# Side-chain swaps in a nanobody designed against Paludibacter TonB

The target, TonB from Paludibacter: MKRYFFLSILILSAFCASAKNPKKQIAASDTTVYTVVDKMPEFPGGKEAMMKFIDLNKQYPNCEDDFQARIIVKCIVEMDGSLSQIIIARSVAPLIDKEALKVVRKMPKWIPGRLKGKIVRVWVTIPVEYRLY

The starting nanobody: EVQLVESGGGLVQTGGSLRLSCTASGSILDFYTMGWYRQVPGTQYELVAGILSEDFKNYEDSVKGRFTISRDNAKNTLYLQMNSLKPEDTGMYYCAGGRSGRSRASWGQGTQVTVSS

In silico complex, binder last:
């Protein structure tokens, strides 16, 4: 019953270890960034976990209570699961766009994409929605 | 399950043009990213062109300036316009798409492109 302890340690070690090294060892053929692969990248825990993370971490701008917006952020999921080239793909307004970028920059490492069994770099889009209370 | 079906392949001379089409059995709007891949015999699949939006297209270096990827959402179709074709463009071309909330991408069966000297 207490065997899950090893799985937790391995997961945490993998996240920490992958954060520092893979970027510096990319060969020329590894510079390709794909848009569709056999196994698409995933936020850890899947779409539902990502939606919850976004809801818990987004901050509404001051004042106006009738604000609704849907910002699309685009980024690369790197081979180590880190996010890079985090930019606005669909803008709404400068202040809310900056808040959306902050949310994405706080994300944990993703599960990287795979093409024919190989871990590869993949573009993803991340919707950040702001709704009325 | 949404199916992707390619068409428009064939035999063409060097310097010629082809337009590949990829039609979805369901709504193409379900795909937030799409792309064209090709397999040259004896090699791995390579990305030819990808599209995340009209403003975010991605091309393999050897096809830049010759190939254009586009979507027509009203016709439920992804296109690849291939100009100035070369013998090295010969291969099986596949349409692929990723849907939100799905980890596994959808792939078509492929259409053959053969470029002769």
């Amino acid at each position: 019953m207490k065997r899950y302890f090893f799985l937790s340690i391995l997961i945490l070690s993998a996240f920490c270890a992958s954060a520092k090294n893979p970027k510096k060892q990319i060969a020329a053929s590894d510079t390709t960034v794909y848009t569709v692969v056999d196994k698409m990248p995933e936020f850890p825990g899947g779409k539902e976990a990502m939606m919850k993370f976004i809801d818990l971490n987004k901050q509404y701008p001051n004042c106006e209570d009738d604000f609704q917006a849907r910002i699309i952020v685009k980024c690369i999921v790197e081979m180590d699961g880190s996010l890079s080239q985090i930019i606005i793909a669909r803008s709404v307004a400068p202040l809310i766009d900056k808040e959306a970028l902050k949310v994405v920059r706080k994300m944990p490492k993703w599960i990287p994409g795979r093409l024919k069994g190989k871990i590869v770099r993949v573009w993803v889009t991340i919707p950040v929605e702001y709704r009325l209370y | 399950e949404v199916q992707l079906v390619e068409s428009g392949g064939g035999l063409v001379q060097t310097g010629g043009s082809l337009r590949l089409s990829c039609t979805a059995s369901g709504s193409i709007l379900d795909f937030y990213t799409m792309g064209w891949y090709r397999q040259v015999p004896g090699t791995q699949y390579e990305l030819v062109a990808g599209i995340l939006s009209e403003d975010f297209k991605n091309y393999e270096d050897s096809v830049k300036g010759r190939f254009t990827i586009s979507r027509d959402n009203a016709k439920n179709t992804l296109y690849l316009q291939m100009n100035s074709l070369k013998p090295e463009d010969t291969g099986m071309y596949y349409c692929a798409g990723g849907r939100s909330g799905r980890s596994r991408a959808s792939w078509g069966q492929g259409t053959q492109v053969t470029v002769s000297s």

The site centred on a TonB loop running from V33 to M40, which offered exposed backbone for hydrogen bonds and the side chains of Y34 and V36 for packing. Nearby lay TonB's strand residues K74, A89, W123 and T125, and its helical K47.

All structures and outcomes here were computed, so they are predictions that no experiment has checked. Numbering is sequential along each chain and follows no antibody scheme. Target residues are labelled TonB, and the rest belong to the nanobody. "The template" means the best design at that point.

## 1. G98->Y

Our model estimated that G98->Y diminished binding. G98, in CDR3, had only grazed TonB V36, and the tyrosine variant could not be placed reliably on the target. The loop, as it then stood, may have had trouble accommodating a ring.

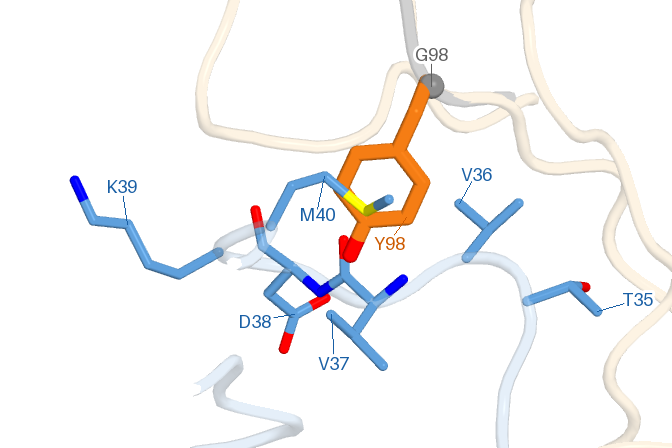
G98->Y overlaid on the earlier pose beside TonB T35 to M40, with the old side chain gray, the new one orange and target residues blue. Throughout, dashed lines are the polar contacts of just the one model drawn; the text goes by what most predictions agree on, which may be fewer bonds.

## 2. Y32->H, I51->S, A96->Y, G97->V

Carrying Y32->H, I51->S, A96->Y and G97->V, the binder was predicted to attach less firmly. A96 had packed against TonB V36, while the other three made only light contact. No dependable pose emerged. Tyrosine and valine may have crowded the start of CDR3, but neither was tested alone.

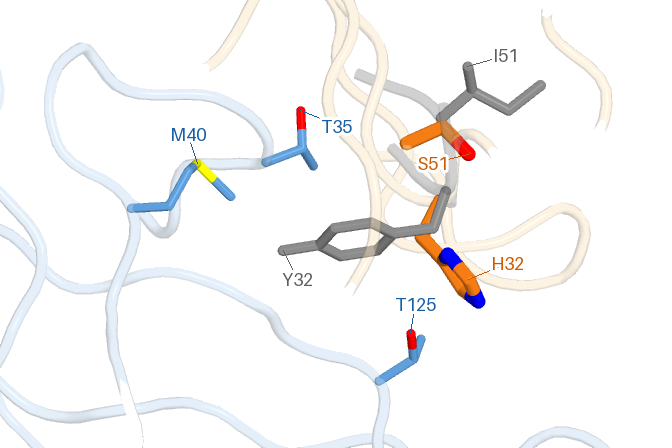
Y32->H and I51->S overlaid on the earlier pose, near TonB T35, M40 and T125.

## 3. N58->F, A105->P

Probably, N58->F with A105->P left the nanobody binding less tightly, the model suggested. N58 in CDR2 had hydrogen-bonded to the backbone of TonB V33, and the backbone of A105 to that of TonB D38. Phenylalanine has no polar side-chain group and proline no backbone NH, so either could explain why the pose became uncertain.

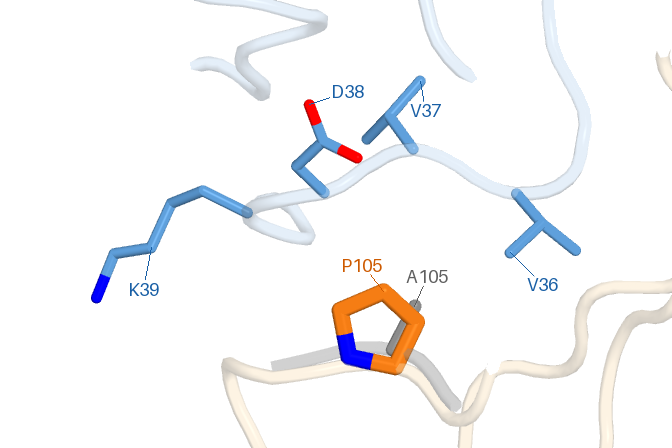
A105->P overlaid on the earlier pose, beside TonB V36 to K39.

## 4. S103->G, R104->I

The model estimated that S103->G with R104->I weakened binding. In CDR3, S103 had paired backbones with TonB M40 and rested against TonB E42, while R104 brushed TonB D38. The variant found no convincing placement, perhaps because glycine loosened the loop or isoleucine removed a positive charge near acidic residues.

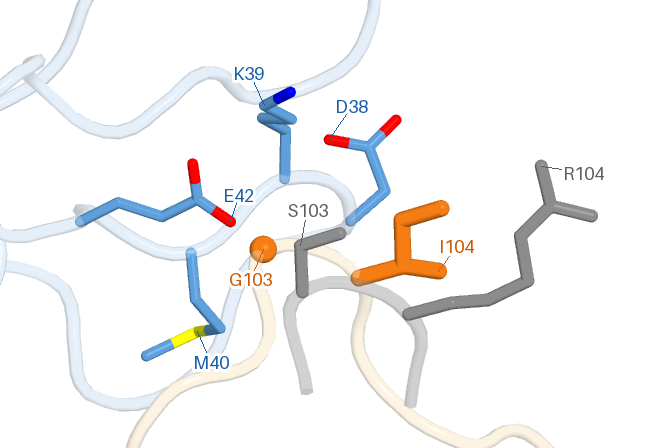
S103->G and R104->I with TonB D38, K39, M40 and E42.

## 5. Y32->D, L52->I

With Y32->D and L52->I, the binder was expected to attach more firmly. In CDR1, Y32 had skimmed TonB M40 and T125, and D32 skimmed only the latter. In CDR2, I52 kept leucine's packing against TonB W123 but not TonB K74. Meanwhile, S100 gained hydrogen bonds to the backbone and side chain of TonB T125, so the benefit may have been indirect. This variant became the template.

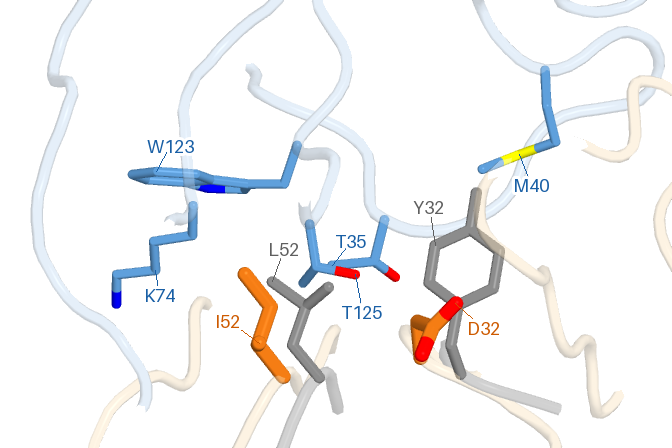
L52->I and Y32->D with TonB M40, K74, W123 and T125.

## 6. T33->S

T33->S probably left the modelled nanobody binding less tightly. T33, in CDR1, had both packed against TonB T35 and hydrogen-bonded to its backbone. Serine kept the hydroxyl yet gave no reliable pose, suggesting that threonine's methyl group supplied packing or helped orient the bond.

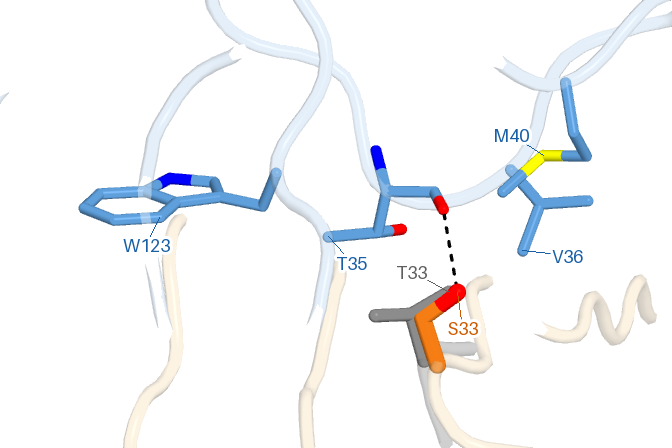
T33->S with TonB T35, V36, M40 and W123.

## 7. K57->T

Our model estimated that K57->T boosted binding. Neither residue at this CDR2 position made lasting contact with the target. However, framework Y37 gained a hydrogen bond to the backbone of TonB T35, and I52 gained packing against TonB T35 and K74. Threonine suits extended backbones and may have helped seat CDR2. The swap joined the template.

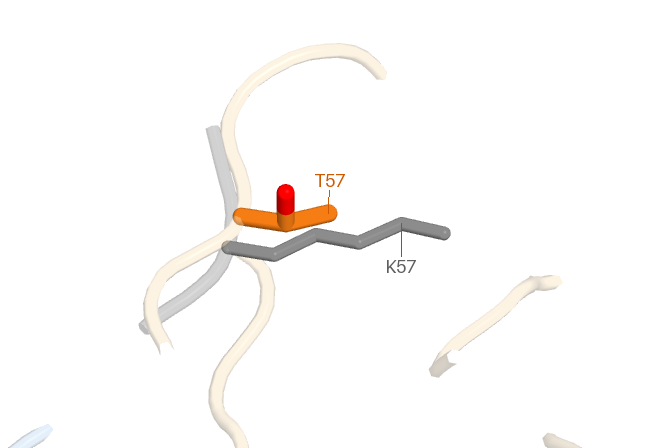
K57->T, with no TonB residue close enough to be drawn.

## 8. F56->Y, G97->L

Carrying F56->Y and G97->L, the binder was predicted to hold on far less firmly. Y56 kept the ring's packing against TonB K74 and A89 and added a hydrogen bond to the backbone of TonB I88. L97, like glycine, only grazed TonB V36. These contacts did not explain the drop.

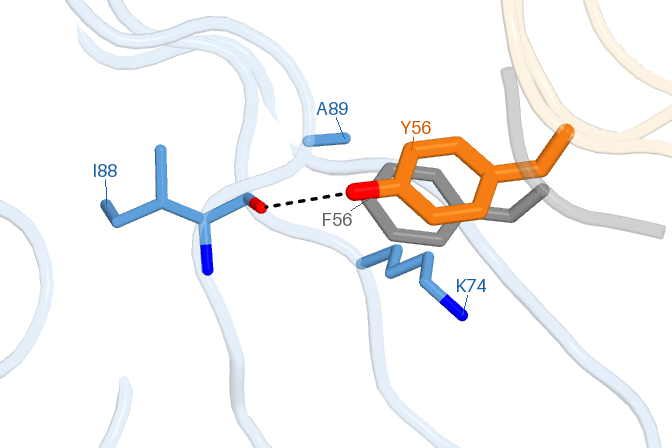
F56->Y with TonB K74, I88 and A89.

## 9. G98->Y

On the current template, G98->Y probably left binding much weaker, as modelled. Glycine had lightly touched TonB V36 and M40, and tyrosine now packed against that methionine. But S100 lost its hydrogen bonds to TonB T125, and S103 its backbone bond to TonB M40. The ring seemed to gain its contact at the expense of the rest of CDR3.

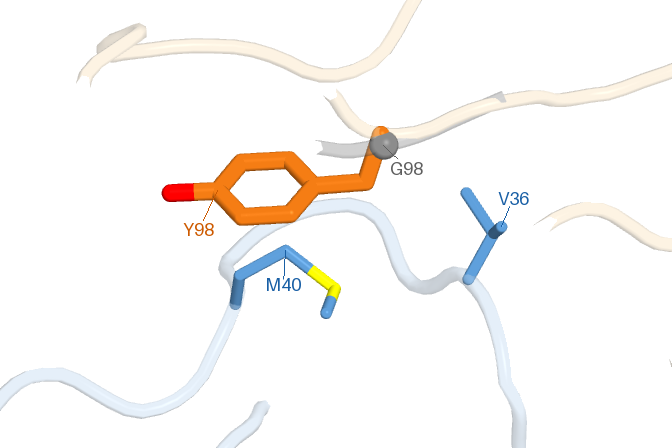
G98->Y near TonB V36 and M40, with the old binder overlaid on the new pose.

## 10. G50->L, I52->L

The model estimated that G50->L with I52->L sharply diminished binding. G50 had sat at the edge of TonB T35, and I52 had packed against TonB T35, K74 and W123. No trustworthy pose remained. Since the starting design had accommodated L52, added bulk at position 50 was the likelier cause.

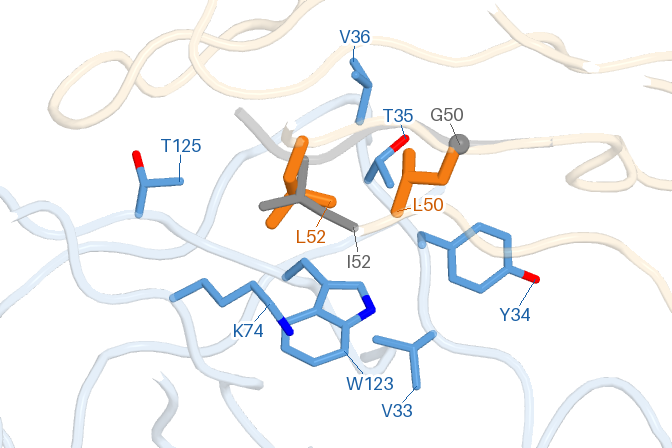
I52->L and G50->L overlaid on the earlier pose, near TonB T35, K74 and W123.

## 11. D32->E, G50->D, I52->L, S103->H

With D32->E, G50->D, I52->L and S103->H, the binder was expected to attach far less firmly. The swaps altered residues that had packed against TonB T125 (D32), W123 (I52) and E42 (S103), and the model could not settle on a complex. Aspartate at 50 may have forced a charge into a tight space near TonB T35, though no swap could be singled out.

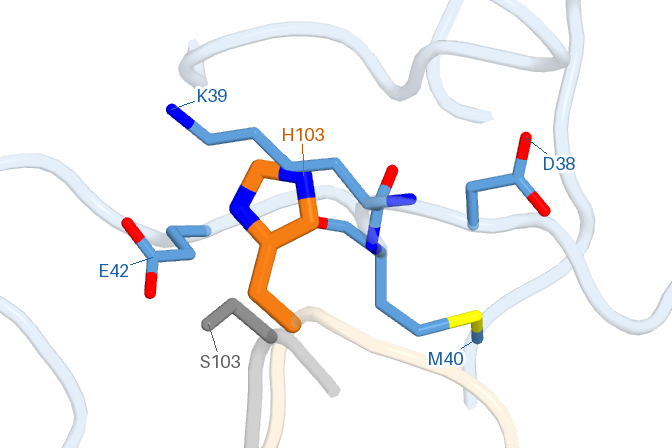
S103->H overlaid on the earlier pose, near TonB D38, K39, M40 and E42.

## 12. I52->M, A96->R, S100->R, R102->P

Probably, I52->M, A96->R, S100->R and R102->P left the nanobody binding much less tightly in the model. I52 had lain against TonB W123, A96 against TonB V36, and S100 had hydrogen-bonded to TonB T125. The variant had no credible pose. A long, charged arginine facing valine looked a poor match, and proline may also have bent CDR3.

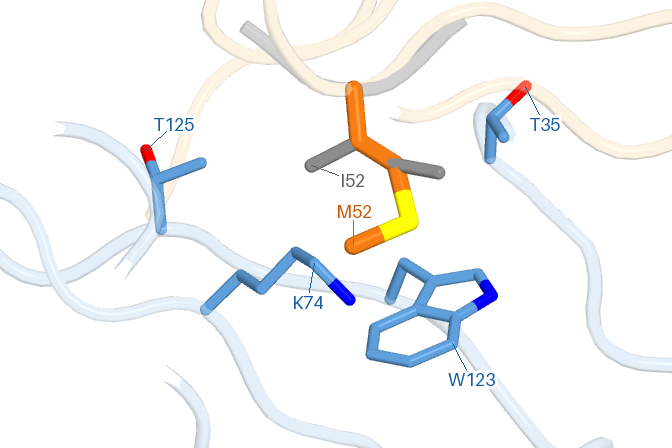
I52->M overlaid on the earlier pose, near TonB T35, K74, W123 and T125.

## 13. G98->Y, S100->G, G101->S, R102->Q

Our model estimated that G98->Y, S100->G, G101->S and R102->Q together boosted binding. Y98 packed against TonB M40, and D32 gained a hydrogen bond to TonB T125 as position 100 gave up its own. G100 and S101 only brushed TonB K47, and Q102 made no stable contact. S103 let go of TonB M40 and E42, and W107 of TonB V37.

Tyrosine alone had been unfavorable at 98, so its neighbours apparently mattered. Moving the glycine from 101 to 100 may have let the loop accommodate the ring. All four swaps entered the template.

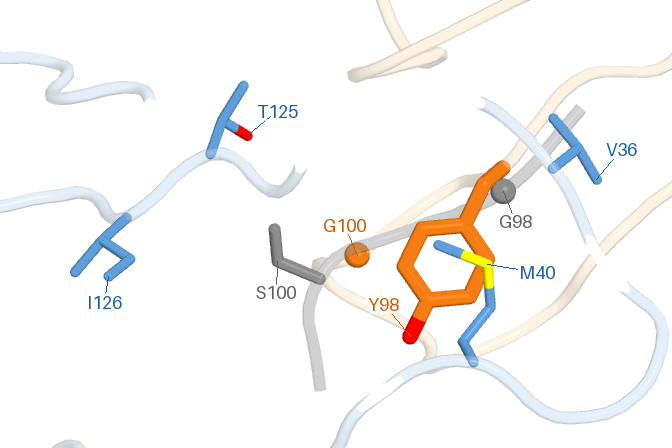
S100->G and G98->Y with TonB V36, M40, T125 and I126.

## 14. T33->L, G97->T

Carrying T33->L and G97->T, the binder was predicted to attach far less firmly. Leucine still packed against TonB T35 but, lacking a hydroxyl, lost the bond to its backbone. T97 stayed marginal to TonB V36. Y37 also lost its bond to TonB T35, and D32 its hold on TonB T125. New packing, including F31 against TonB I72 and R90, apparently could not compensate.

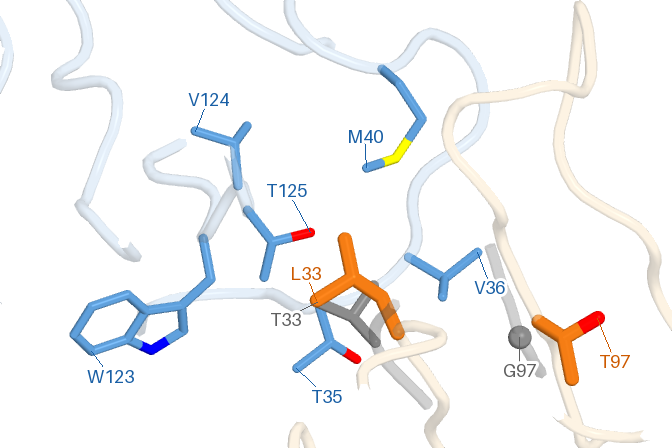
T33->L and G97->T with TonB T35, V36, M40 and W123 to T125.

## 15. I51->N, S53->T, G97->S, S101->Y

I51->N, S53->T, G97->S and S101->Y probably left the modelled nanobody binding less tightly. The first three positions remained peripheral, while Y101 packed against TonB K47, M50 and P127. The pose shifted, and D30 formed a salt bridge with TonB R90. However, D32 came away from TonB T125 and I52 from TonB T35, losses that may have outweighed the gains.

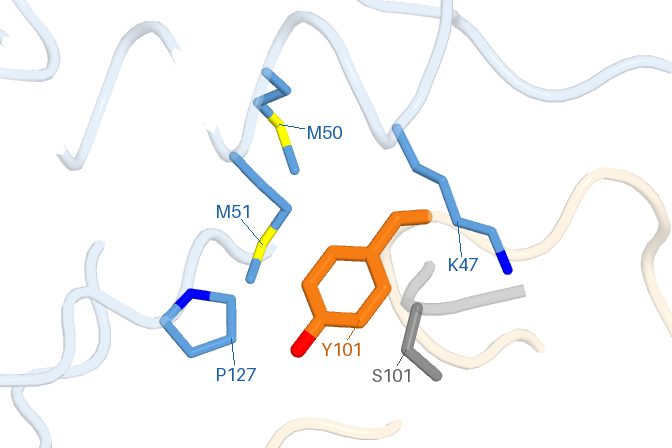
S101->Y near TonB K47, M50, M51 and P127, with the old binder overlaid on the new pose.

## 16. N58->H

The model estimated that N58->H greatly diminished binding. Asparagine had hydrogen-bonded to the backbone of TonB V33, and with histidine the nanobody could not be positioned reliably. Histidine can also form hydrogen bonds, so the amide's size and geometry likely mattered.

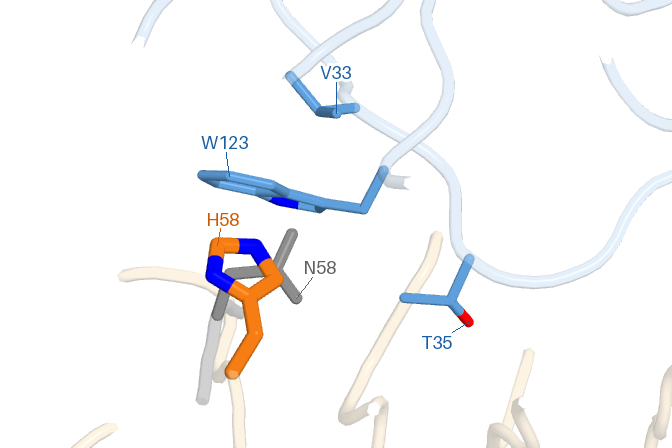
N58->H with TonB V33, T35 and W123.

## 17. I51->Y, N58->L

With I51->Y and N58->L, the binder was expected to attach less firmly. Y51, like isoleucine, hardly reached TonB T35. Leucine, close to asparagine in shape but nonpolar, lost the bond to TonB V33, a plausible cause of the decline. D32 also parted from TonB T125 and I52 from TonB K74, although W107 regained packing against TonB V37.

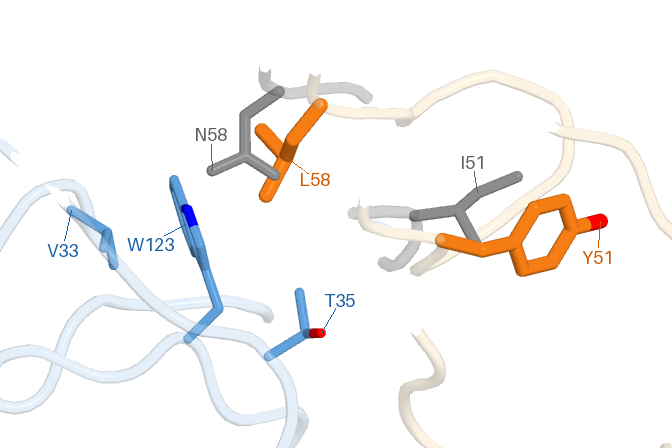
N58->L and I51->Y with TonB V33, T35 and W123.

## 18. T33->A, G97->L, S101->K, A105->E

Probably, T33->A, G97->L, S101->K and A105->E left binding much weaker, by the model's estimate. Of the replaced residues, only T33 had made substantial contact, with TonB T35. No clear pose emerged. Losing threonine's hydroxyl and methyl fitted the earlier results at 33, but the CDR3 swaps could also have contributed.

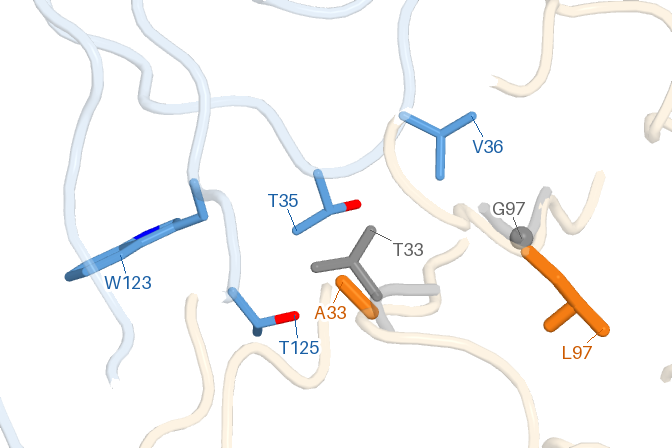
T33->A and G97->L overlaid on the earlier pose, near TonB T35, V36, W123 and T125.

## The final design and what TonB wants

Variant 13 was the best overall, with far better predicted binding than the start. It carried Y32->D, L52->I, K57->T, G98->Y, S100->G, G101->S and R102->Q.

Its sequence: EVQLVESGGGLVQTGGSLRLSCTASGSILDFDTMGWYRQVPGTQYELVAGIISEDFTNYEDSVKGRFTISRDNAKNTLYLQMNSLKPEDTGMYYCAGYRGSQSRASWGQGTQVTVSS

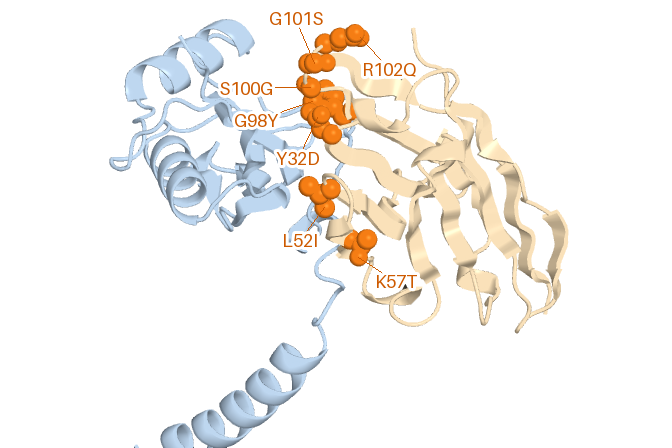
The final complex, with TonB pale blue, the nanobody pale orange and side chains that differ from the start as orange spheres.

The predictions favored a binder that hydrogen-bonded along the backbone of TonB's V33 to V36 stretch. Threonine at 33 and asparagine at 58 had the clearest support, since even conservative single swaps were unfavorable. Y37 and the backbone of M34 also bonded to this loop.

Around those bonds, the favored design placed hydrophobic side chains: Y37 and L47 against TonB Y34, A96 and W107 against TonB V36, Y45 against TonB K116, and I52 and F56 over TonB's strands. The framework contacts were never varied. The predictions also favored threonine at 57, away from the interface, and, in combination with other swaps, a short polar aspartate at 32 facing TonB T125. Tyrosine at 98 suited TonB M40 only when its CDR3 neighbours changed too.

The models argued against enlarging G50, A96 or G97, although those swaps always came with others. They also disfavored gaining peripheral contacts while giving up the hydrogen bonds to TonB V33, T35 or T125.